# Mutating a minibinder against a Chloroflexota response regulator

The target was a response regulator from a Chloroflexota bacterium, possibly a single domain of it: MRQRAHLPPDPGTPHLVKYILIAEDDADVAELLREVLSEHLDVATENVANGALVMDSLVARRPDLLILDIEMPGLSGLDVFDLMRNDRHWQGVPILFLTALPEKAPTANAPAGVHEIIAKPFDINSLLATVDRLMAGNRRPEIAA

The starting binder had this sequence: MEELTEQEKRAIIAAVKYAKERNIKFSENQNLDPEYLLKEEEGRKLALKILKEFREYFAELLAKQ

The two are predicted to dock like this:
């Protein structure tokens, strides 16, 4: 029988690049994050500066990680977090809060997804280590298949 | 009547804010005041309906991808 549970590696198959969505309304911080992440990691990045627009970006392309500030115009990062954790399509997306208000971030992980918190100002090495850890543990939902 | 979880309460508030930001109408112009939605028995029934409509809205958008 030719149908198998898995296929052998195919050298012509594209390697999927991890995708990080950055929700940050400070353009200088967003640019720094995109530069640091692109320089040190093999990732695609996109920035949105408005909390409501984060939801549009989630529809367009599910990220492997969301870096999320709490204070944004439109919806706050807390609003975005609550919407994502209440929707099966995004409840498992890892979230990194990167914020000047770390005390406002949720302290307990939700059953379906993990999050971590980094306070601004941040250390670049700590950021990269946290991003690597969150993306290494990320798995796409089984049901989405 | 089933009591709303704290997560559901926060998600309802966020969903109403999103709908206002995007000019999307859920539940046919019903009262969307968070105090009504979270505290009154009829408001809580509407709130659960809004959450369901919110999830269906994004599910439909994703199906068009």
């Amino acid at each position: 029988m030719r149908q198998r549970a898995h296929l052998p590696p195919d050298p012509g198959t594209p390697h999927l690049v991890k995708y990080i969505l950055i929700a940050e309304d400070d353009a200088d911080v967003a640019e720094l994050l995109r530069e640091v992440l692109s320089e040190h990691l093999d990732v695609a990045t996109e920035n949105v500066a408005n909390g409501a627009l984060v939801m549009d970006s989630l529809v367009a392309r599910r990220p492997d990680l969301l870096i999320l500030d709490i204070e944004m115009p439109g919806l706050s990062g807390l609003d975005v977090f609550d919407l994502m954790r209440n929707d099966r399509h995004w409840q498992g997306v890892p979230i990194l809060f990167l914020t000047a208000l770390p005390e406002k971030a949720p302290t307990a992980n939700a059953p379906a997804g993990v999050h971590e918190i980094i306070a601004k100002p941040f250390d670049i090495n700590s950021l990269l280590a946290t991003v690597d850890r969150l993306m290494a543990g990320n798995r796409r939902p089984e049901i989405a298949a | 009547m089933e009591e709303l979880t704290e997560q559901e309460k926060r998600a309802i508030i966020a969903a109403v804010k999103y709908a206002k930001e995007r000019n999307i109408k859920f539940s046919e112009n019903q009262n969307l005041d968070p105090e009504y939605l979270l505290k009154e028995e009829e408001g809580r029934k509407l709130a659960l309906k809004i959450l369901k409509e919110f999830r269906e809205y994004f599910a439909e958008l994703l199906a068009k991808q």

Every structure and every effect on binding below came from computational prediction, and none was measured.

## Step 1: A to D at position 59, L to I at position 62

With A to D at binder position 59 and L to I at position 62, predicted binding went up. In the binder's third helix, A59 had only grazed target H89, whereas D59 packed against it and formed a hydrogen bond. That plausibly outweighed the like charge of nearby target D87. I62 kept leucine's contacts with target V59, H89 and W90. Neither mutation was tested alone, and both entered the parent sequence, the best design so far.

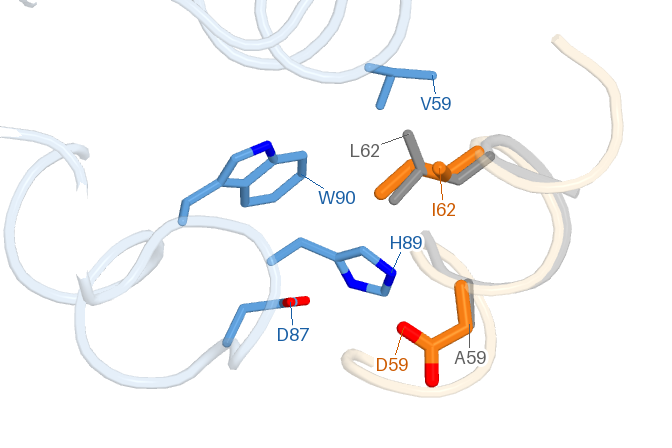
L to I at 62 and A to D at 59, with old side chains gray, new ones orange, and target V59, D87, H89 and W90 blue. The close-ups each come from a single predicted structure, whose polar contacts are dashed; a bond that most other predictions lack is treated as absent in the text.

## Step 2: A to Y at position 11, F to V at position 58

After A to Y at position 11 and F to V at position 58, the modelled interface was about as stable as before. In the binder's first helix, Y11 kept alanine's contact with target N86 and also reached L83. The smaller V58 retained target W90 but lost M55 and V59. Gain and loss may have cancelled, and the parent sequence stayed unchanged.

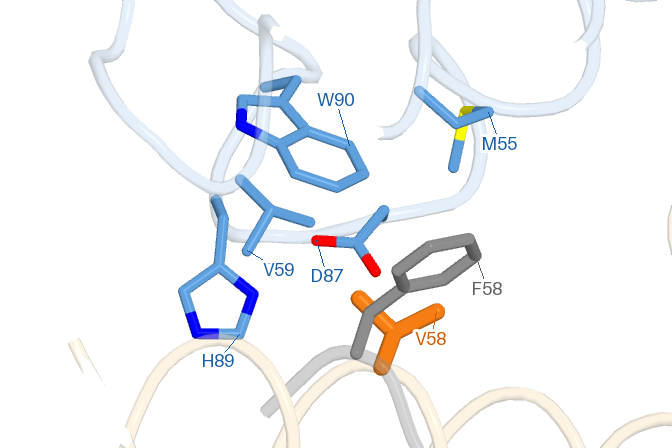
F to V at 58, with target M55, V59 and W90.

## Step 3: Y to A at position 18, I to L at position 62

For Y to A at position 18 with I to L at position 62, the computed verdict was strongly detrimental. Binder Y18, in the first helix, had covered target A52, M55, L75 and L83, but alanine reached only L75. L62 kept the same partners as isoleucine, so uncovering that hydrophobic patch was the likelier cause. Both mutations were dropped.

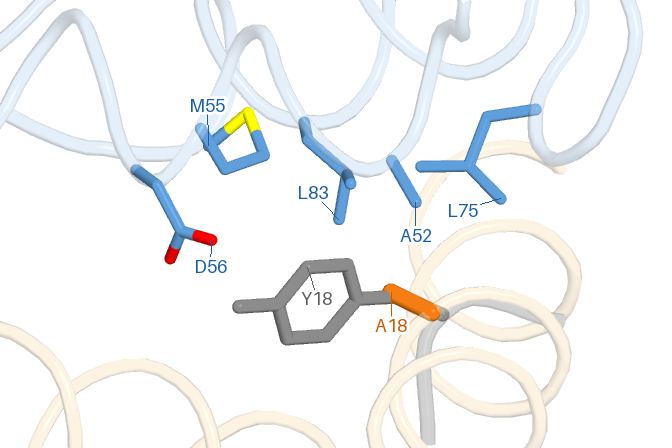
Y to A at 18, with target A52, M55, L75 and L83.

## Step 4: Y to F at position 18, L to T at position 51

Y to F at position 18 with L to T at position 51 was predicted to hurt binding. Binder F18 held target M55 and L75 but lost A52 and L83, suggesting that tyrosine's hydroxyl helped extend or seat the ring. Position 51, in the third helix, only brushed target N86 with either residue. The pair was discarded despite a new salt bridge between binder D59 and target R88.

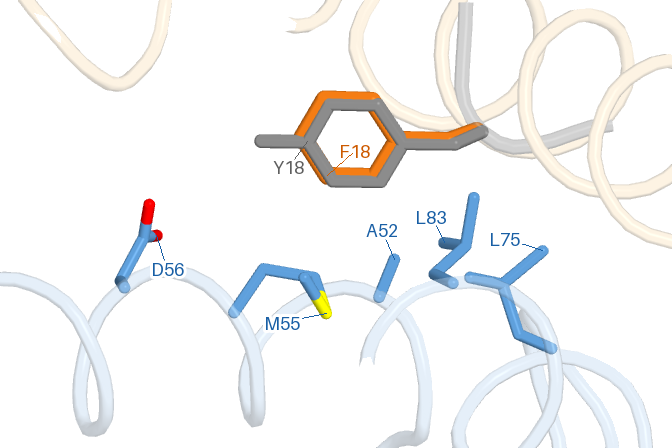
Y to F at 18, with target A52, M55, L75 and L83.

## Step 5: A to F at position 14, L to T at position 51

Relative to the parent sequence, A to F at position 14 with L to T at position 51 made the predicted interaction much weaker. Binder A14, in the first helix, had nestled against target D79 and L83, and the variant had no reliable bound arrangement. T51 had still allowed one in step 4, which pointed to the phenylalanine, probably too bulky for that space. Neither mutation was kept.

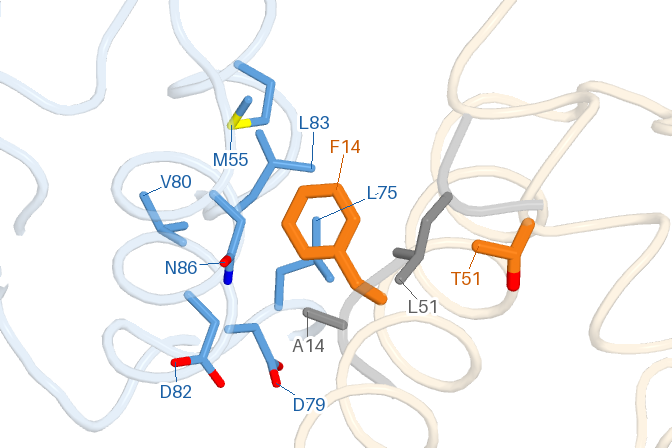
A to F at 14 and L to T at 51, with target D79, L83 and N86.

## Step 6: R to Y at position 10, R to M at position 22

The expected consequence of R to Y at position 10 and R to M at position 22 was preserved binding. These first-helix arginines had formed salt bridges with target D82 and D56, respectively. Y10 still packed against D82, while M22 only skimmed target A52 and D56. The bridges seemed dispensable, perhaps because water competes for exposed charges. The parent sequence kept both arginines.

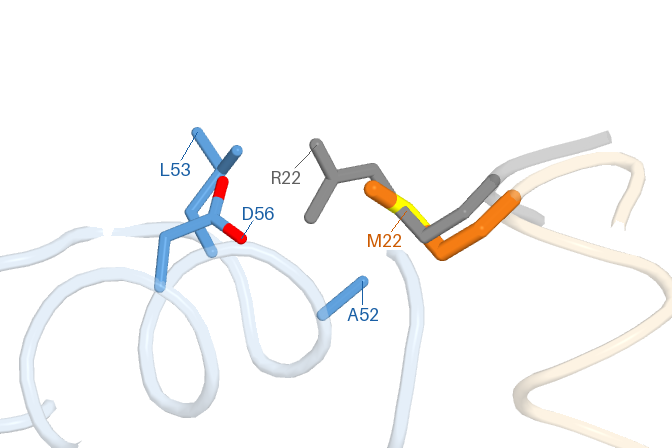
R to M at 22, with target A52, L53 and D56.

## Step 7: A to Q at position 11, F to M at position 54

When A to Q at position 11 and F to M at position 54 were applied, predicted binding rose. The longer, polar Q11 spanned target D82 and N86, where alanine had met only N86. In the third helix, M54 gave up phenylalanine's packing on target L83 for glancing contacts. Meanwhile, binder L51 gained a backbone hydrogen bond to target N86, and binder R55 packed against the same residue. A closer fit there may have explained the gain, and both mutations joined the parent sequence.

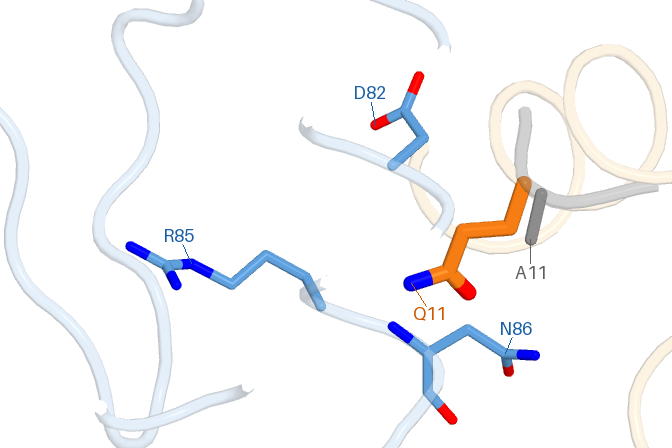
A to Q at 11, with target D82, R85 and N86.

## Step 8: Q to N at position 11, R to N at position 55

The modelled interface after Q to N at position 11 and R to N at position 55 was less stable. The shorter N11 hydrogen-bonded to target N86 but no longer reached D82. In the third helix, N55 bonded to the backbone of target N86 but lacked arginine's packing, and binder L51 lost its backbone bond. New hydrogen bonds apparently did not make up for these losses, and the pair was set aside.

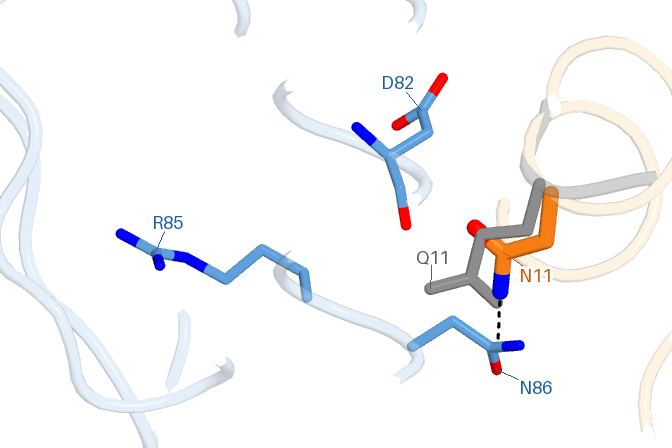
Q to N at 11, with target D82, R85 and N86.

## Step 9: A to E at position 14, R to Y at position 22

A to E at position 14 with R to Y at position 22 was computed to be highly detrimental, and no dependable complex emerged. Glutamate would have put a larger, negative side chain beside target D79. Tyrosine removed arginine's salt bridge to target D56 and its hydrogen bond to the backbone of target A52. Since that arginine had been replaceable in step 6, E14 was the stronger suspect. Neither was retained.

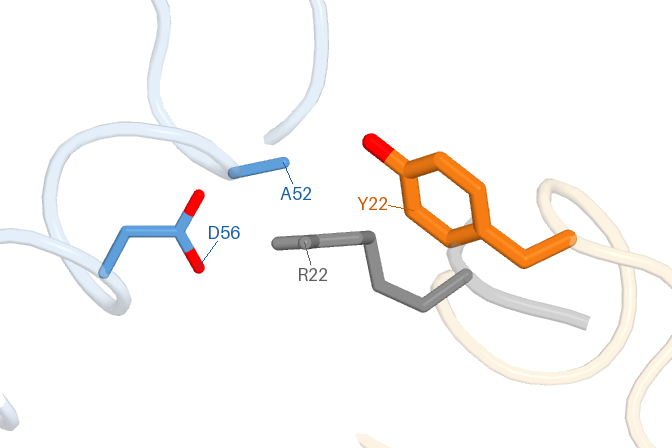
R to Y at 22, overlaid on the earlier design's pose, with target A52 and D56.

## Step 10: A to G at position 14, F to E at position 58

A to G at position 14 with F to E at position 58 was predicted to be very harmful to binding, leaving the binder's placement uncertain. Glycine removed the methyl group facing target D79 and L83, and it tends to loosen helices. Glutamate put a charge where F58 had met hydrophobic target M55 and W90. Either could have been responsible, and both were dropped.

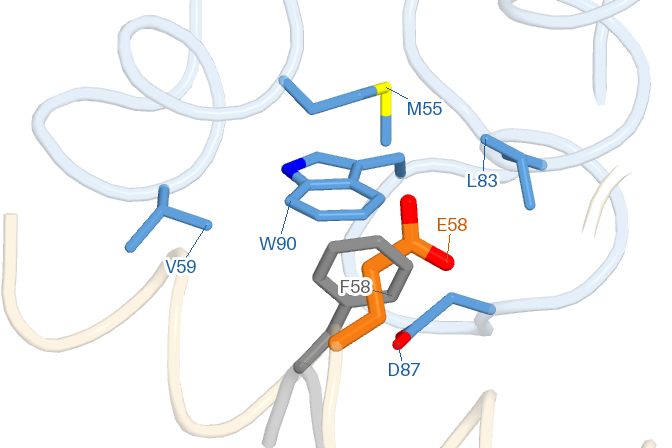
F to E at 58, overlaid on the earlier design's pose, with target M55, V59 and W90.

## Step 11: Y to S at position 18, L to D at position 61

Compared with the parent sequence, Y to S at position 18 with L to D at position 61 greatly weakened the predicted interaction. Y18 had rested on target M55, L75 and L83, and third-helix L61 on target V59. Small polar or charged replacements probably suited neither hydrophobic surface, although no trustworthy complex was available to check. The variant was discarded.

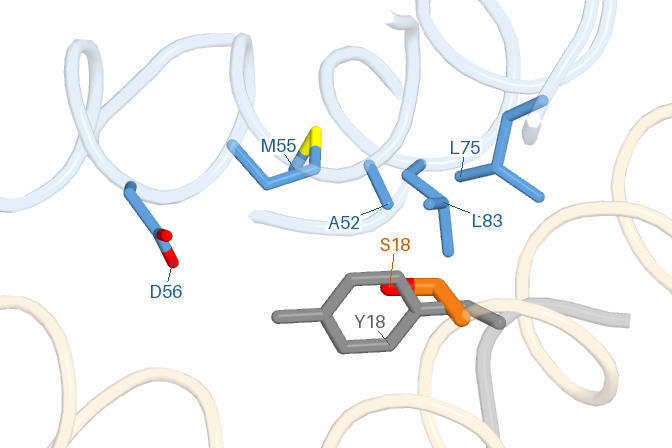
Y to S at 18, overlaid on the earlier design's pose, with target M55, L75 and L83.

## Step 12: Q to Y at position 11, R to N at position 55

The predicted consequence of Q to Y at position 11 and R to N at position 55 was weakened binding. Y11 kept target D82 and N86 and added L83, but N55 made only faint contact with target N86 and D87. Binder L51 again lost its backbone bond. Steps 8 and 12 shared N55, casting suspicion on it without isolating it. The parent sequence stood.

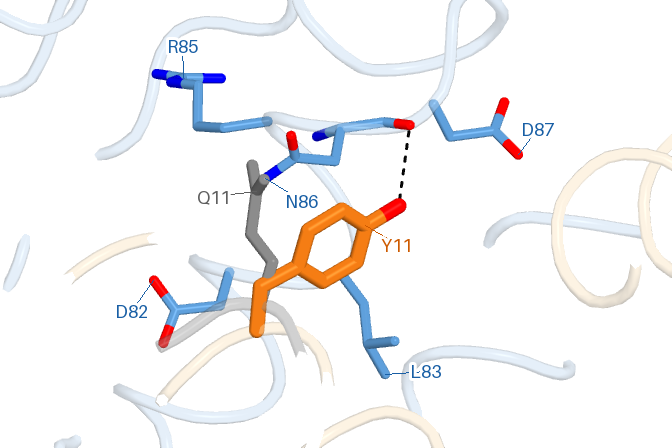
Q to Y at 11, with target D82, L83 and N86.

## Step 13: L to V at position 51, R to Y at position 55

With L to V at position 51 and R to Y at position 55, predicted binding went down. Y55 packed against target L83, N86 and D87 and hydrogen-bonded to the backbone of L83. However, V51 lost leucine's packing and backbone bond with target N86, and binder Y18 slipped off target L83. The bulky ring or the β-branched valine may have disturbed how the helices sat. Neither was carried forward.

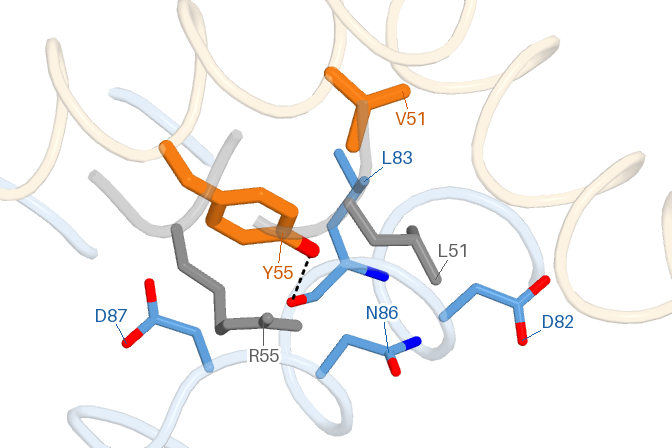
R to Y at 55 and L to V at 51, with target L83, N86 and D87.

## Step 14: E to I at position 21, R to P at position 55

After E to I at position 21 and R to P at position 55, the modelled interface was more stable. In the first helix, E21 had packed only on target A52 in the parent sequence, whereas I21 also covered G74 and L75, a nonpolar surface suited to isoleucine. P55 lost arginine's hydrogen bond but packed against target N86 and D87. Proline often strains helices, so its own contribution remained uncertain. Both mutations entered the parent sequence.

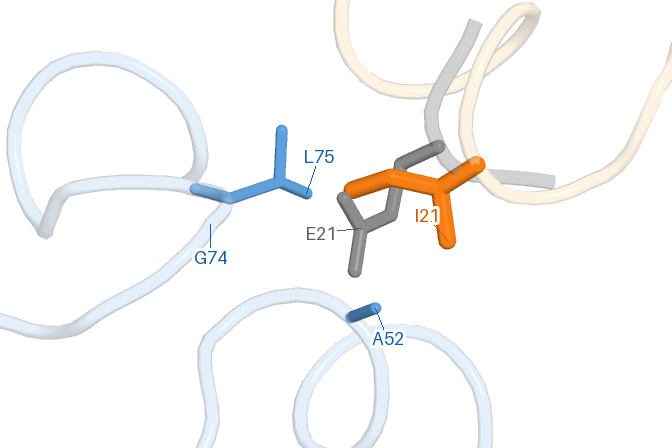
E to I at 21, with target A52, G74 and L75.

## Step 15: Q to E at position 11, K to Y at position 17

For Q to E at position 11 with K to Y at position 17, the computed verdict was severely detrimental, with no convincing binding mode. Glutamate brought negative charge to a position touching target D82, while tyrosine removed first-helix K17's salt bridge to target D79. Together they probably matched this acidic stretch poorly, and both were dropped.

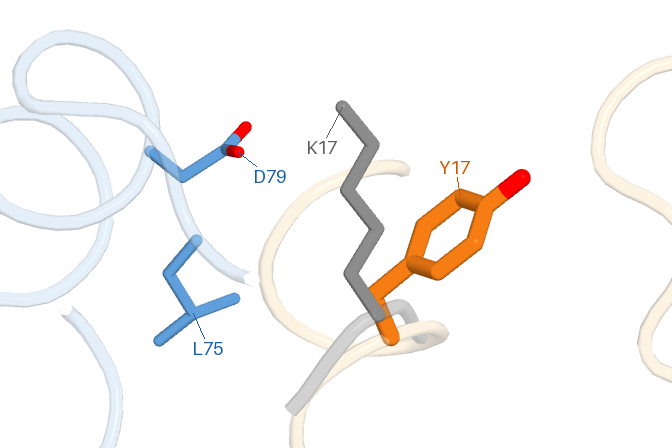
K to Y at 17, overlaid on the earlier design's pose, with target L75 and D79.

## Step 16: A to Y at position 14, K to F at position 17

A to Y at position 14 with K to F at position 17 was expected to damage binding badly, and the binder could not be placed reliably. A14 and K17 had both lain against target D79. Two aromatic rings probably crowded that spot, and neither could supply lysine's positive charge. The parent sequence was retained.

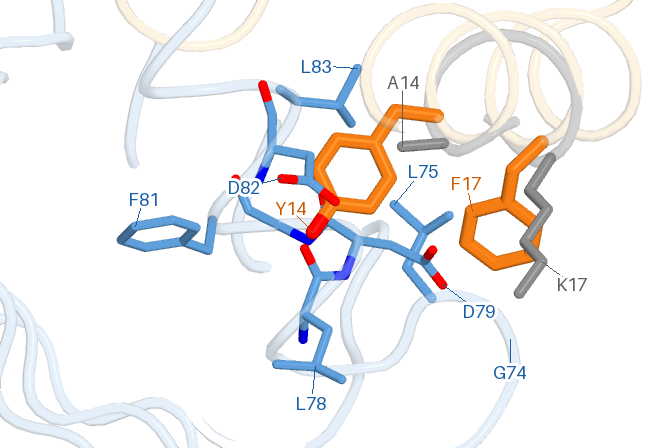
K to F at 17 and A to Y at 14, overlaid on the earlier design's pose, with target L75, D79 and L83.

## Step 17: Y to L at position 18, P to K at position 55

Relative to the parent sequence, Y to L at position 18 with P to K at position 55 made the predicted interaction weaker. L18 held target L75 and L83 but lost A52 and M55, so hydrophobicity without tyrosine's reach seemed insufficient. K55 kept target N86 but lost proline's contact with D87. Neither mutation was kept.

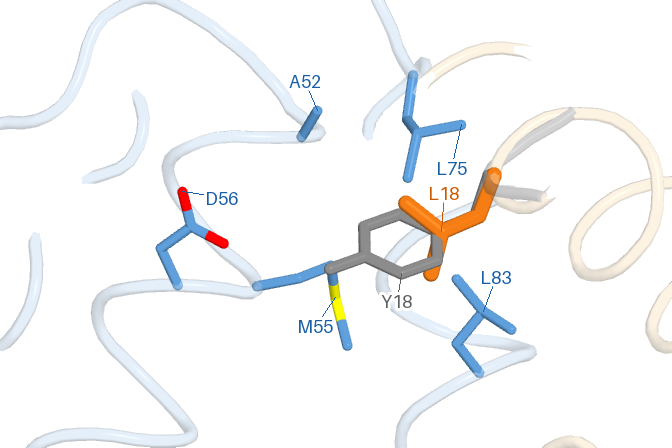
Y to L at 18, with target A52, M55, L75 and L83.

## The resulting binder

The best design came from step 14 and carried A to Q at 11, E to I at 21, F to M at 54, R to P at 55, A to D at 59 and L to I at 62. Its interface was modelled with confidence, and it was predicted to bind far better than the start.

Its sequence was: MEELTEQEKRQIIAAVKYAKIRNIKFSENQNLDPEYLLKEEEGRKLALKILKEMPEYFDELIAKQ

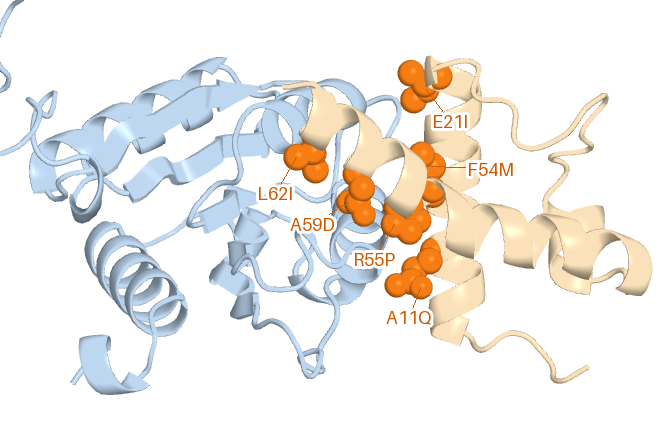
The final complex, with the target pale blue, the binder pale orange, and side chains that differ from the start as orange spheres.

## What the predictions favored

Because mutations came in pairs, single-position preferences remained inferences. On the binder's first helix, the predictions favored alanine at 14 against target D79 and L83, and tyrosine at 18 across target A52, M55, L75 and L83. Every variant that replaced either fared worse. They also favored nonpolar I21 beside target G74 and L75, positive K17 at target D79, and neutral Q11 bridging target D82 and N86. The arginines at binder positions 10 and 22 appeared replaceable.

On the third helix, the favored design set hydrophobic F58, L61 and I62 against the surface formed by target M55, V59 and W90, although valine at 58 was tolerated alongside Y11. Binder L51 and P55 sat against target N86, and variants with asparagine, tyrosine or lysine at 55 all fell short of their parent sequences.

The predictions argued against bulk, charge or glycine at binder position 14, smaller side chains at 18, aromatic rings at 17, and new acidic residues facing target D79, D82 or the hydrophobic surface.